Target, a carboxypeptidase regulatory-like domain-containing protein from Amycolatopsis (possibly a single domain of it): MLFALEPTTPDAEILRMAGHREPAAAARGDEYTRSITFEGKNRTVVLTLTPSGEDTVRVDGWLAPPGALTVELRTGRGPLSTTSDERGRFAFDQVERGPVQLVVRDNGTTLTPSIVV

Starting binder, a 124-residue nanobody: QVQLQQSGGGLVQAGGSLRLSCAASGRTSSIYFMGWFRQAPGKEREFVGGIFWDPRIATYADSVRGRFTISRDDAKATVYLQMNSLKPEDTAVYYCATGSGFLPGFEAEEYDIWGQGTQVTVSS

Folding the sequences together gives this model.
């Protein structure tokens, strides 16, 4: 099991992957920026994954509704944490390739499925 | 490539309303987010709001939240900026813009395709 979903929390919202996009201008060979959208009843998250090194990516994100919230990224090397800005943007630099899961904390907990970066 | 053609604008008294349009043409499937900016005399362009192409979600600058609404006509690749409760400080040239990024850009430098601009003047 990859870095598994958080143990069942009765009030957690689990988002669904709703879309995946690759910009045509960025694609060359296997290295390109791509976008993944996660949607749920109360929250949408858009992530952008950009190669940043041989074994790393940059993860940029946007929260809807916007707001300054604690955002965690669970990775193979442990959790990373940041705070989104008041417009809902956040970023994680130099994320090791592999499975990750995003967690948004706002009185309750919102989870994405695991994705591979 | 994408071209943006703006319309609407003009002179209106404070408290009034205007609707601006931004029609996209060309490779519109490459549009991810359409932003609206404005530039008052002697100032830099500032973010007003914008809308994702998919999912269709809008976001707004604090100065216009609750007064301005952004919507999109799927069939026409056209974005609208409905401006209500206009104030003299809303006087500016308004621009629509798009770029190569997937996420909302809040700075003009993040955008590389711009409409021609539309003057909005709000008199007291």

The site lay mostly on the target's strands, with neighboring loops at its edges. From the binder's CDR2, F52, I57 and T59 gathered around target W62, with I57 also reaching target T44 and A64, while P55 rested on target T37. In CDR3, F102 covered a stretch around target R21, T33 and S35, and L103 lay across target V46, T48, D60, G61 and R89. Binder P104 touched target W62 and made a backbone hydrogen bond to target R89, and binder F106 leaned against target R87 and R89. CDR1 contributed Y32, beside target R21.

Residues are numbered sequentially along each chain, without an antibody numbering scheme. All structures and changes in binding described here were computed, and none was measured in the lab. Each trial was compared with the working design, meaning the best one up to that point.

## Trial 1: F52I

F52I was predicted to diminish binding severely. In the starting design, this CDR2 phenylalanine lay against the indole ring of target W62, and with isoleucine there the binder could not be placed reliably on the target. Isoleucine is still hydrophobic, but it branches right next to the backbone, which restricts where its bulk can go. That shape may have been a poor fit beside the tryptophan.

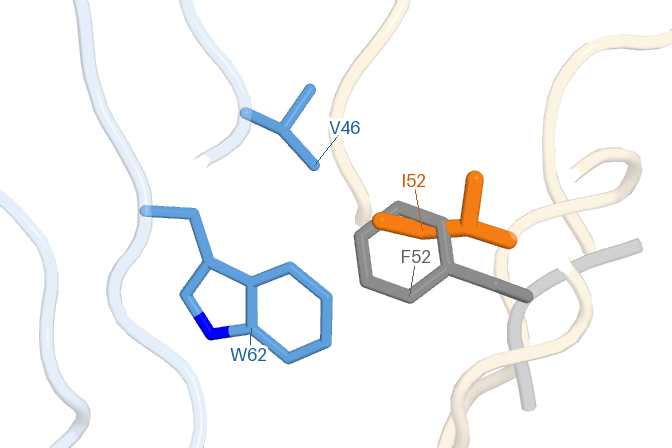
F52I near target V46 and W62, with the old side chain in gray, the new one in orange and target residues in blue. Dashes in these pictures mark polar contacts in a single prediction; only those that persist from model to model count as bonds in the text.

## Trial 2: Y32M

With Y32M, predicted binding was greatly reduced. The CDR1 tyrosine had rested against target R21, whereas the methionine variant gave no trustworthy complex. An aromatic ring offers arginine a flat face to lie along, and a flexible methionine probably could not provide the same support.

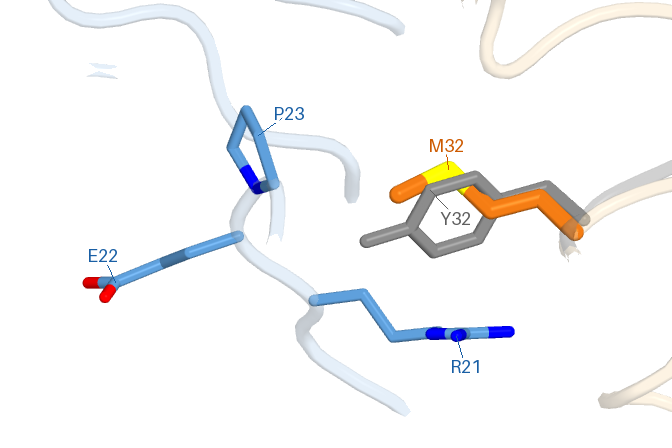
Position 32 of the binder in Y32M, with target R21, E22 and P23.

## Trial 3: P104D

P104D was far inferior by the score. This CDR3 proline had touched target W62 while its backbone hydrogen-bonded to target R89. An aspartate might seem a natural partner for that arginine, but the variant had no dependable binding position. The substitution removed a ring that both restrains the loop and offers the tryptophan a nonpolar surface, and either loss could have mattered.

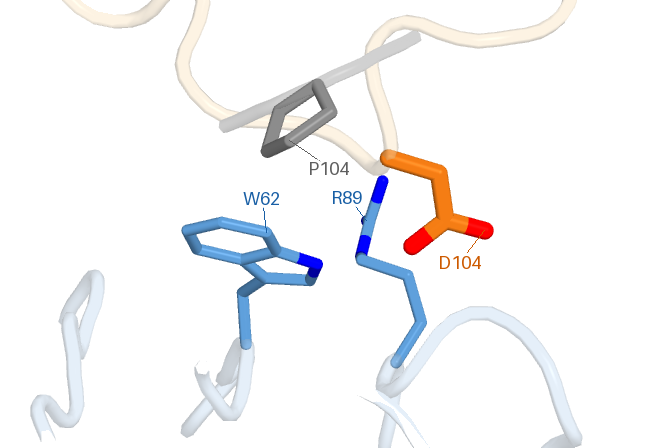
P104D laid onto the earlier design's pose, beside target W62 and R89.

## Trial 4: Y32L

The Y32L variant was predicted to bind much more weakly. The tyrosine's contact with target R21 was given up, and the resulting complex was too uncertain to read new contacts from. Leucine, like methionine, is nonpolar but has no ring, which suggested that hydrophobicity alone was not enough at this position.

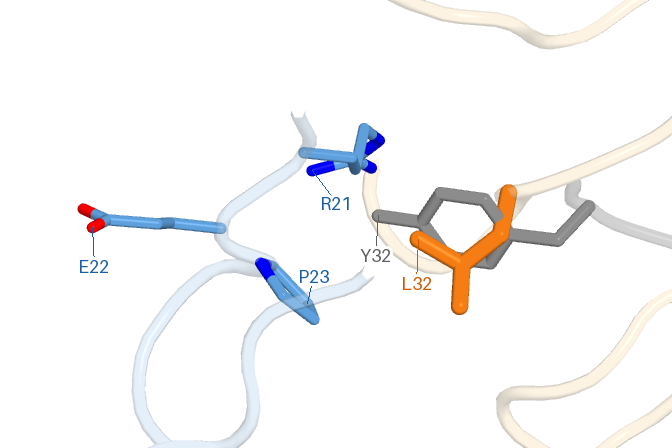
The Y32L substitution alongside target R21, E22 and P23.

## Trial 5: I57F

I57F was predicted to diminish binding sharply. The CDR2 isoleucine had fitted among target T44, W62 and A64, but the phenylalanine variant did not settle convincingly on the target. A larger, rigid ring may have been hard to accommodate in a space that suited a compact, branched side chain.

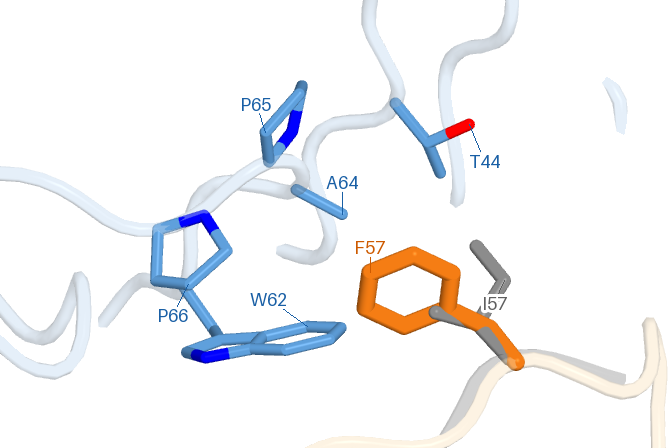
I57F superimposed on the earlier design's pose, with target T44, W62, A64, P65 and P66.

## Trial 6: P104R

Predicted binding was heavily reduced by P104R. No reliable arrangement replaced the one in which the proline met target W62 and R89. Arginine would bring a long, positive side chain close to target R89, which could be unfavorable. Since the oppositely charged aspartate had also fared badly, however, loss of the proline itself was the simpler explanation.

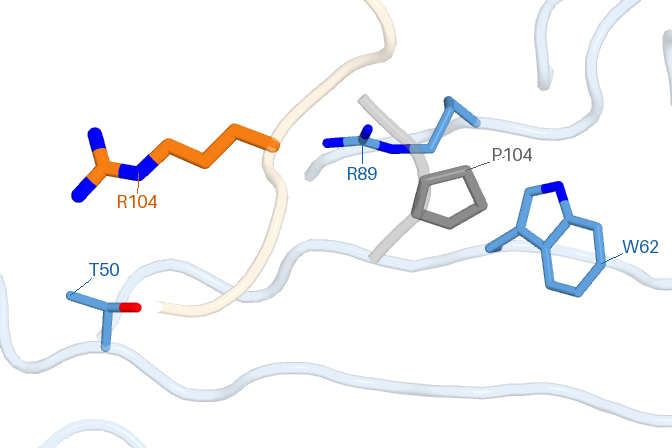
P104R overlaid on the earlier design's pose, near target T50, W62 and R89.

## Trial 7: L103D

By the score, L103D was markedly inferior. The leucine had occupied the middle of the site, against target V46, T48, D60, G61 and R89, and with aspartate the model could not locate the binder with any confidence. Burying a carboxylate means stripping away its water, and this one would also sit near the negative charge of target D60. The nearby target R89 apparently did not compensate.

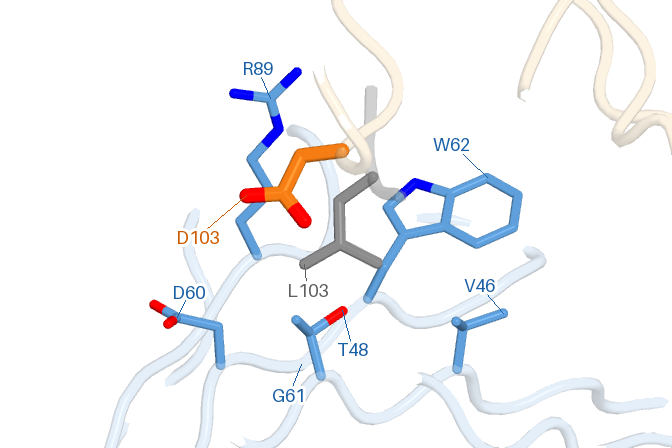
L103D among target V46, T48, D60, G61, W62 and R89.

## Trial 8: Y32K

Y32K was predicted to make the binder hold far more weakly. Where tyrosine had lain against target R21, lysine left the complex unresolved. Repulsion between the positive side chains was possible, although the results with neutral methionine and leucine pointed to the missing aromatic ring as the common cause.

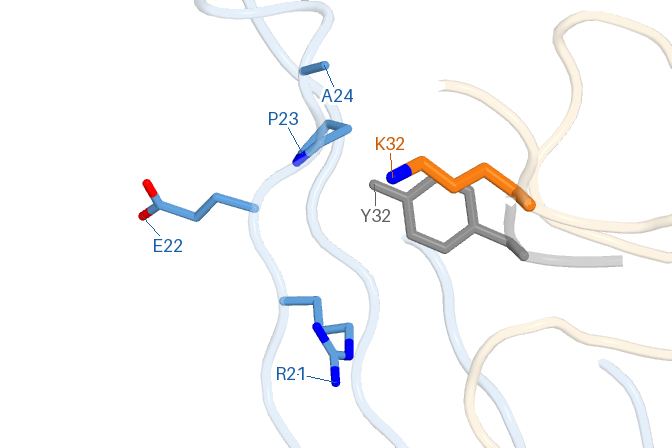
Y32K shown with target R21, E22, P23 and A24.

## Trial 9: I57M

For I57M, predicted binding was reduced, though less drastically than for I57F. The isoleucine's fit against target T44, W62 and A64 again gave way to an uncertain placement. Methionine is similar in volume but longer, unbranched and more mobile. Taken together, the substitutions at this position suggested that isoleucine's compact shape mattered as well as its nonpolar character.

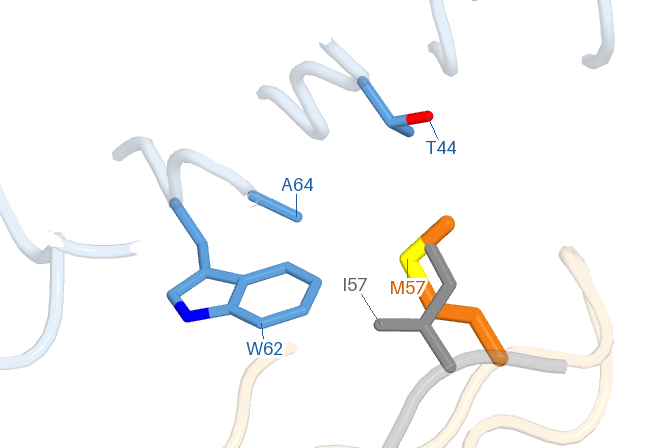
Binder position 57 in I57M, next to target T44, W62 and A64.

## Trial 10: F52L

F52L was predicted to boost binding substantially, and it was carried into the working design. Leucine lay against target W62 just as phenylalanine had, so a change of partners could not account for the gain.

The comparison with F52I was instructive, because leucine and isoleucine have the same atoms yet gave opposite outcomes. Leucine branches one carbon farther from the backbone, as phenylalanine does, but is smaller than the ring. It may therefore have kept the original side chain's direction while fitting more comfortably against the tryptophan.

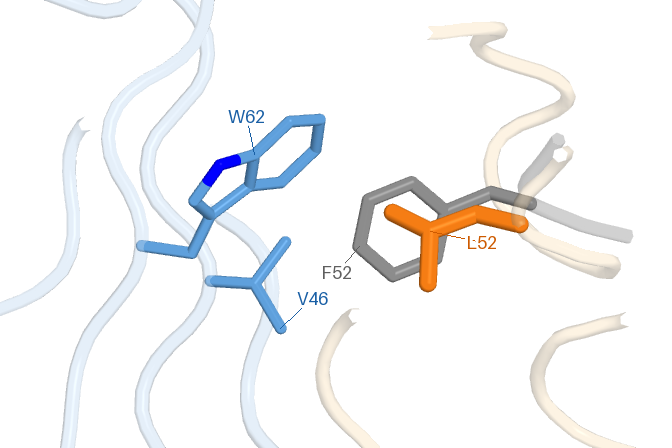
The F52L substitution beside target V46 and W62.

## Trial 11: G105A

Added to F52L, G105A improved predicted binding and joined the working design. Neither glycine nor alanine at this CDR3 position made a lasting contact with the target. Elsewhere, binder P55 in CDR2 gained a contact with target V46.

The effect was presumably indirect. Alanine allows fewer backbone conformations than glycine, so it may have steadied the loop between binder P104 and F106 and let the nanobody seat slightly differently.

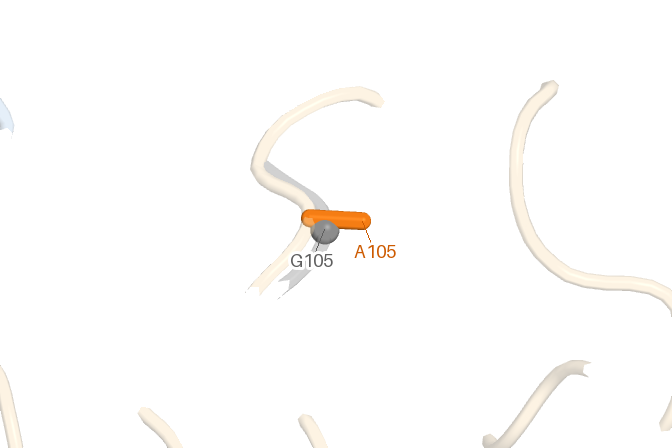
A close-up of G105A, with no target residue near enough to be drawn.

## Trial 12: F102Q

The F102Q variant was predicted to bind more tightly, and the working design became F52L+G105A+F102Q. Just before this substitution, the phenylalanine had touched target R21, T33, S35 and T48. Glutamine stayed against target T33 and formed hydrogen bonds to its backbone and to target S35, while giving up the contacts with R21 and T48. In CDR1, binder S29 and I31 also gained backbone hydrogen bonds to target R21.

This patch of the target is polar, and an amide can pair with groups that a phenyl ring can only cover. Removing the ring may also have freed the arginine to engage CDR1. The trial could not separate the direct hydrogen bonds from that indirect gain.

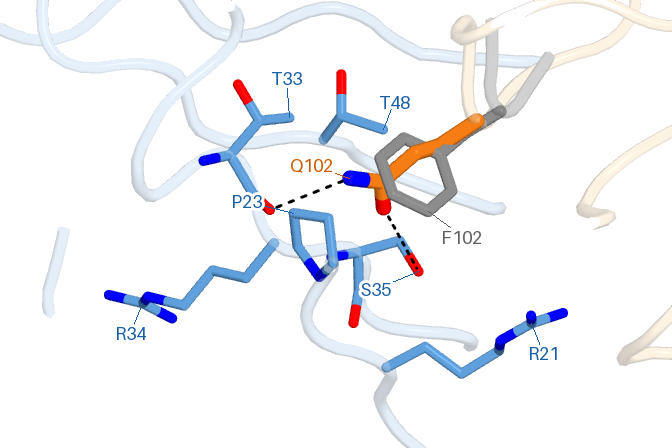
F102Q with target R21, P23, T33, R34, S35 and T48.

## Trial 13: S100D

S100D left predicted binding essentially unchanged and was not kept. Neither the serine nor the aspartate at this CDR3 position engaged the target consistently. Although the site is rich in arginine, a negative charge with no steady partner brought no evident benefit.

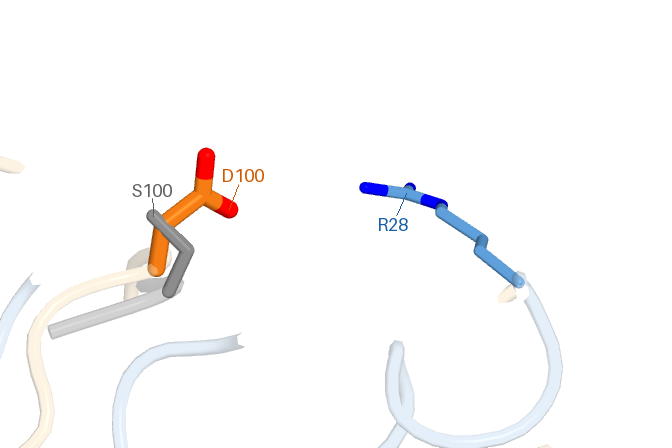
The S100D substitution and target R28.

## Trial 14: L103K

L103K was far inferior to the working design by the score. Lysine formed a salt bridge with target D60 and still touched target T48, but it lost the leucine's contacts with target V46, G61 and R89. The binder also shifted on the target. Binder P55 left target V46, binder I57 left target A64, and the backbone hydrogen bond from binder P104 to target R89 disappeared, while binder F106 moved against target W62.

The salt bridge thus came with a disturbance to both CDR2 and CDR3. With either charge faring badly at position 103, the likely requirement was a nonpolar side chain that filled this spot.

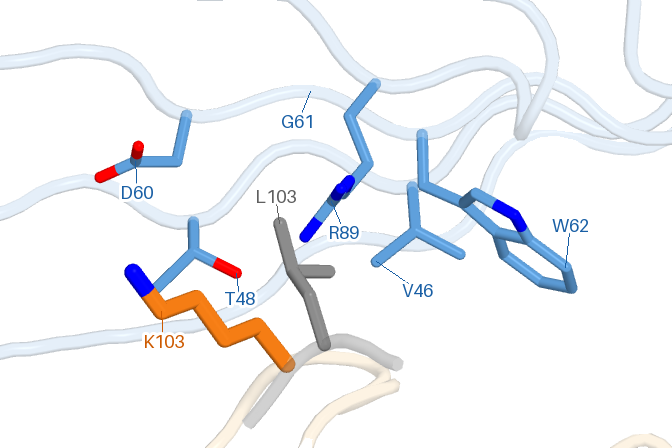
L103K surrounded by target V46, T48, D60, G61, W62 and R89.

## Trial 15: F106S

A steep reduction in predicted binding followed F106S. The phenylalanine had lain against target R87 and R89, and the serine variant yielded no credible bound arrangement. Arginines can stack on an aromatic face and lay their aliphatic stems along it. Serine was probably too small to supply that surface, although this lone substitution did not distinguish a need for aromaticity from a need for bulk.

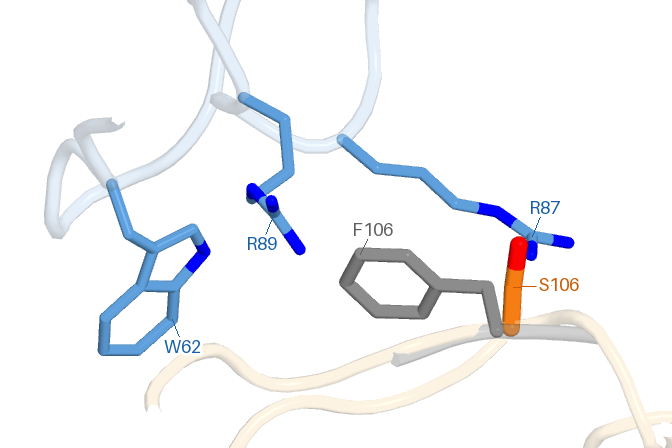
F106S placed on the earlier design's pose, with target W62, R87 and R89.

## Trial 16: P104L

P104L was predicted to diminish binding greatly. Leucine preserved the nonpolar character of the proline that had met target W62 and R89, yet the binder's position again became uncertain. Acidic, basic and hydrophobic replacements had now all done poorly. The best inference was that proline's small ring and constrained backbone held CDR3 in a shape that could meet the tryptophan and hydrogen-bond to the arginine.

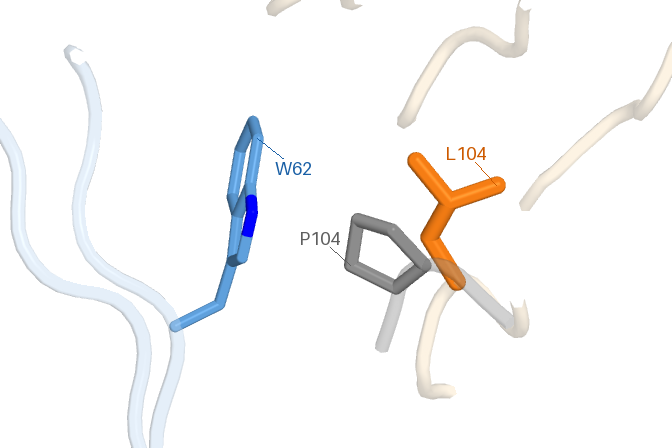
P104L laid over the earlier design's pose, next to target W62.

## Trial 17: Y32F

With Y32F, predicted binding was about the same, and the working design kept its tyrosine. By this stage Y32 touched target P23 as well as R21, and phenylalanine maintained both contacts. The hydroxyl therefore appeared dispensable. Set beside the methionine, leucine and lysine results, this supported the ring as the important feature, with the caveat that those earlier substitutions had been made in the starting design.

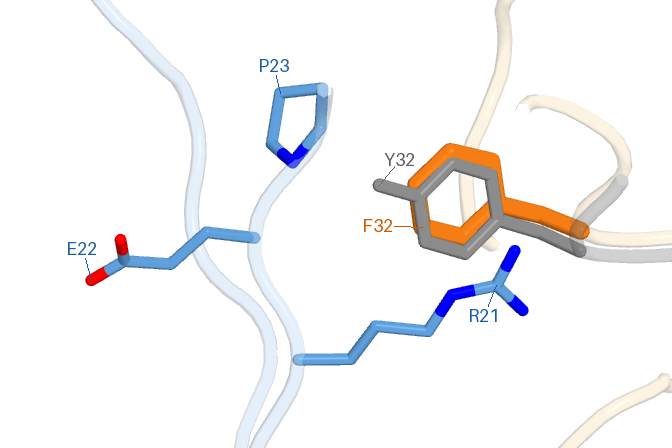
Y32F in the vicinity of target R21, E22 and P23.

## The final design and what the target favors

The best design overall was F52L+G105A+F102Q, with this sequence: QVQLQQSGGGLVQAGGSLRLSCAASGRTSSIYFMGWFRQAPGKEREFVGGILWDPRIATYADSVRGRFTISRDDAKATVYLQMNSLKPEDTAVYYCATGSGQLPAFEAEEYDIWGQGTQVTVSS

It was predicted to bind much more tightly than the starting nanobody, and its interface was modelled with confidence. The largest step in predicted binding came from F52L, with G105A and F102Q each adding to it.

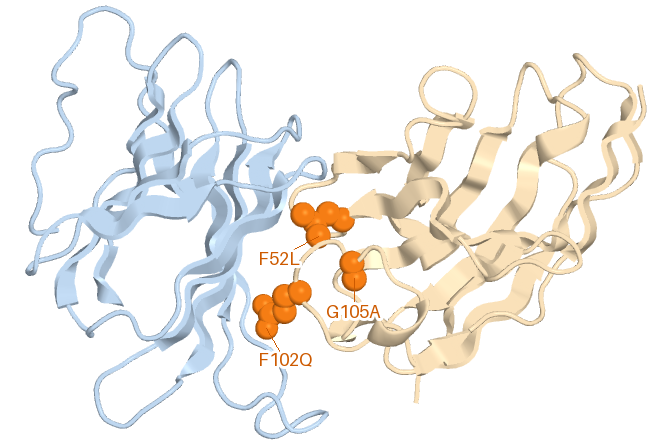
The whole final complex, with the target in pale blue, the binder in pale orange and the side chains that differ from the start as orange spheres.

The predictions favored a closely fitted nonpolar center on and around target W62. On the binder, that meant leucine at 52, isoleucine at 57 and proline at 104, together with leucine at 103 over the adjoining target V46, T48, D60 and G61. Binder P55 and T59 also contributed contacts but were never varied. Around this center, the predictions favored an aromatic ring at binder position 32 against target R21 and P23, and keeping binder F106 against target R87 and R89. The polar patch at target T33 and S35 was better served by a hydrogen-bonding glutamine at 102, and alanine was preferred to glycine at 105, probably for its effect on the loop.

The substitutions to avoid, by these predictions, were a charge at binder position 103, replacing P104, and removing the ring at 32 or shrinking F106 to serine. Hydrophobic residues were not interchangeable either, since isoleucine at 52 and phenylalanine or methionine at 57 all reduced predicted binding. Despite the charged residues on this face of the target, no added charge helped, and the predictions favored shape fit and well-placed neutral hydrogen bonds.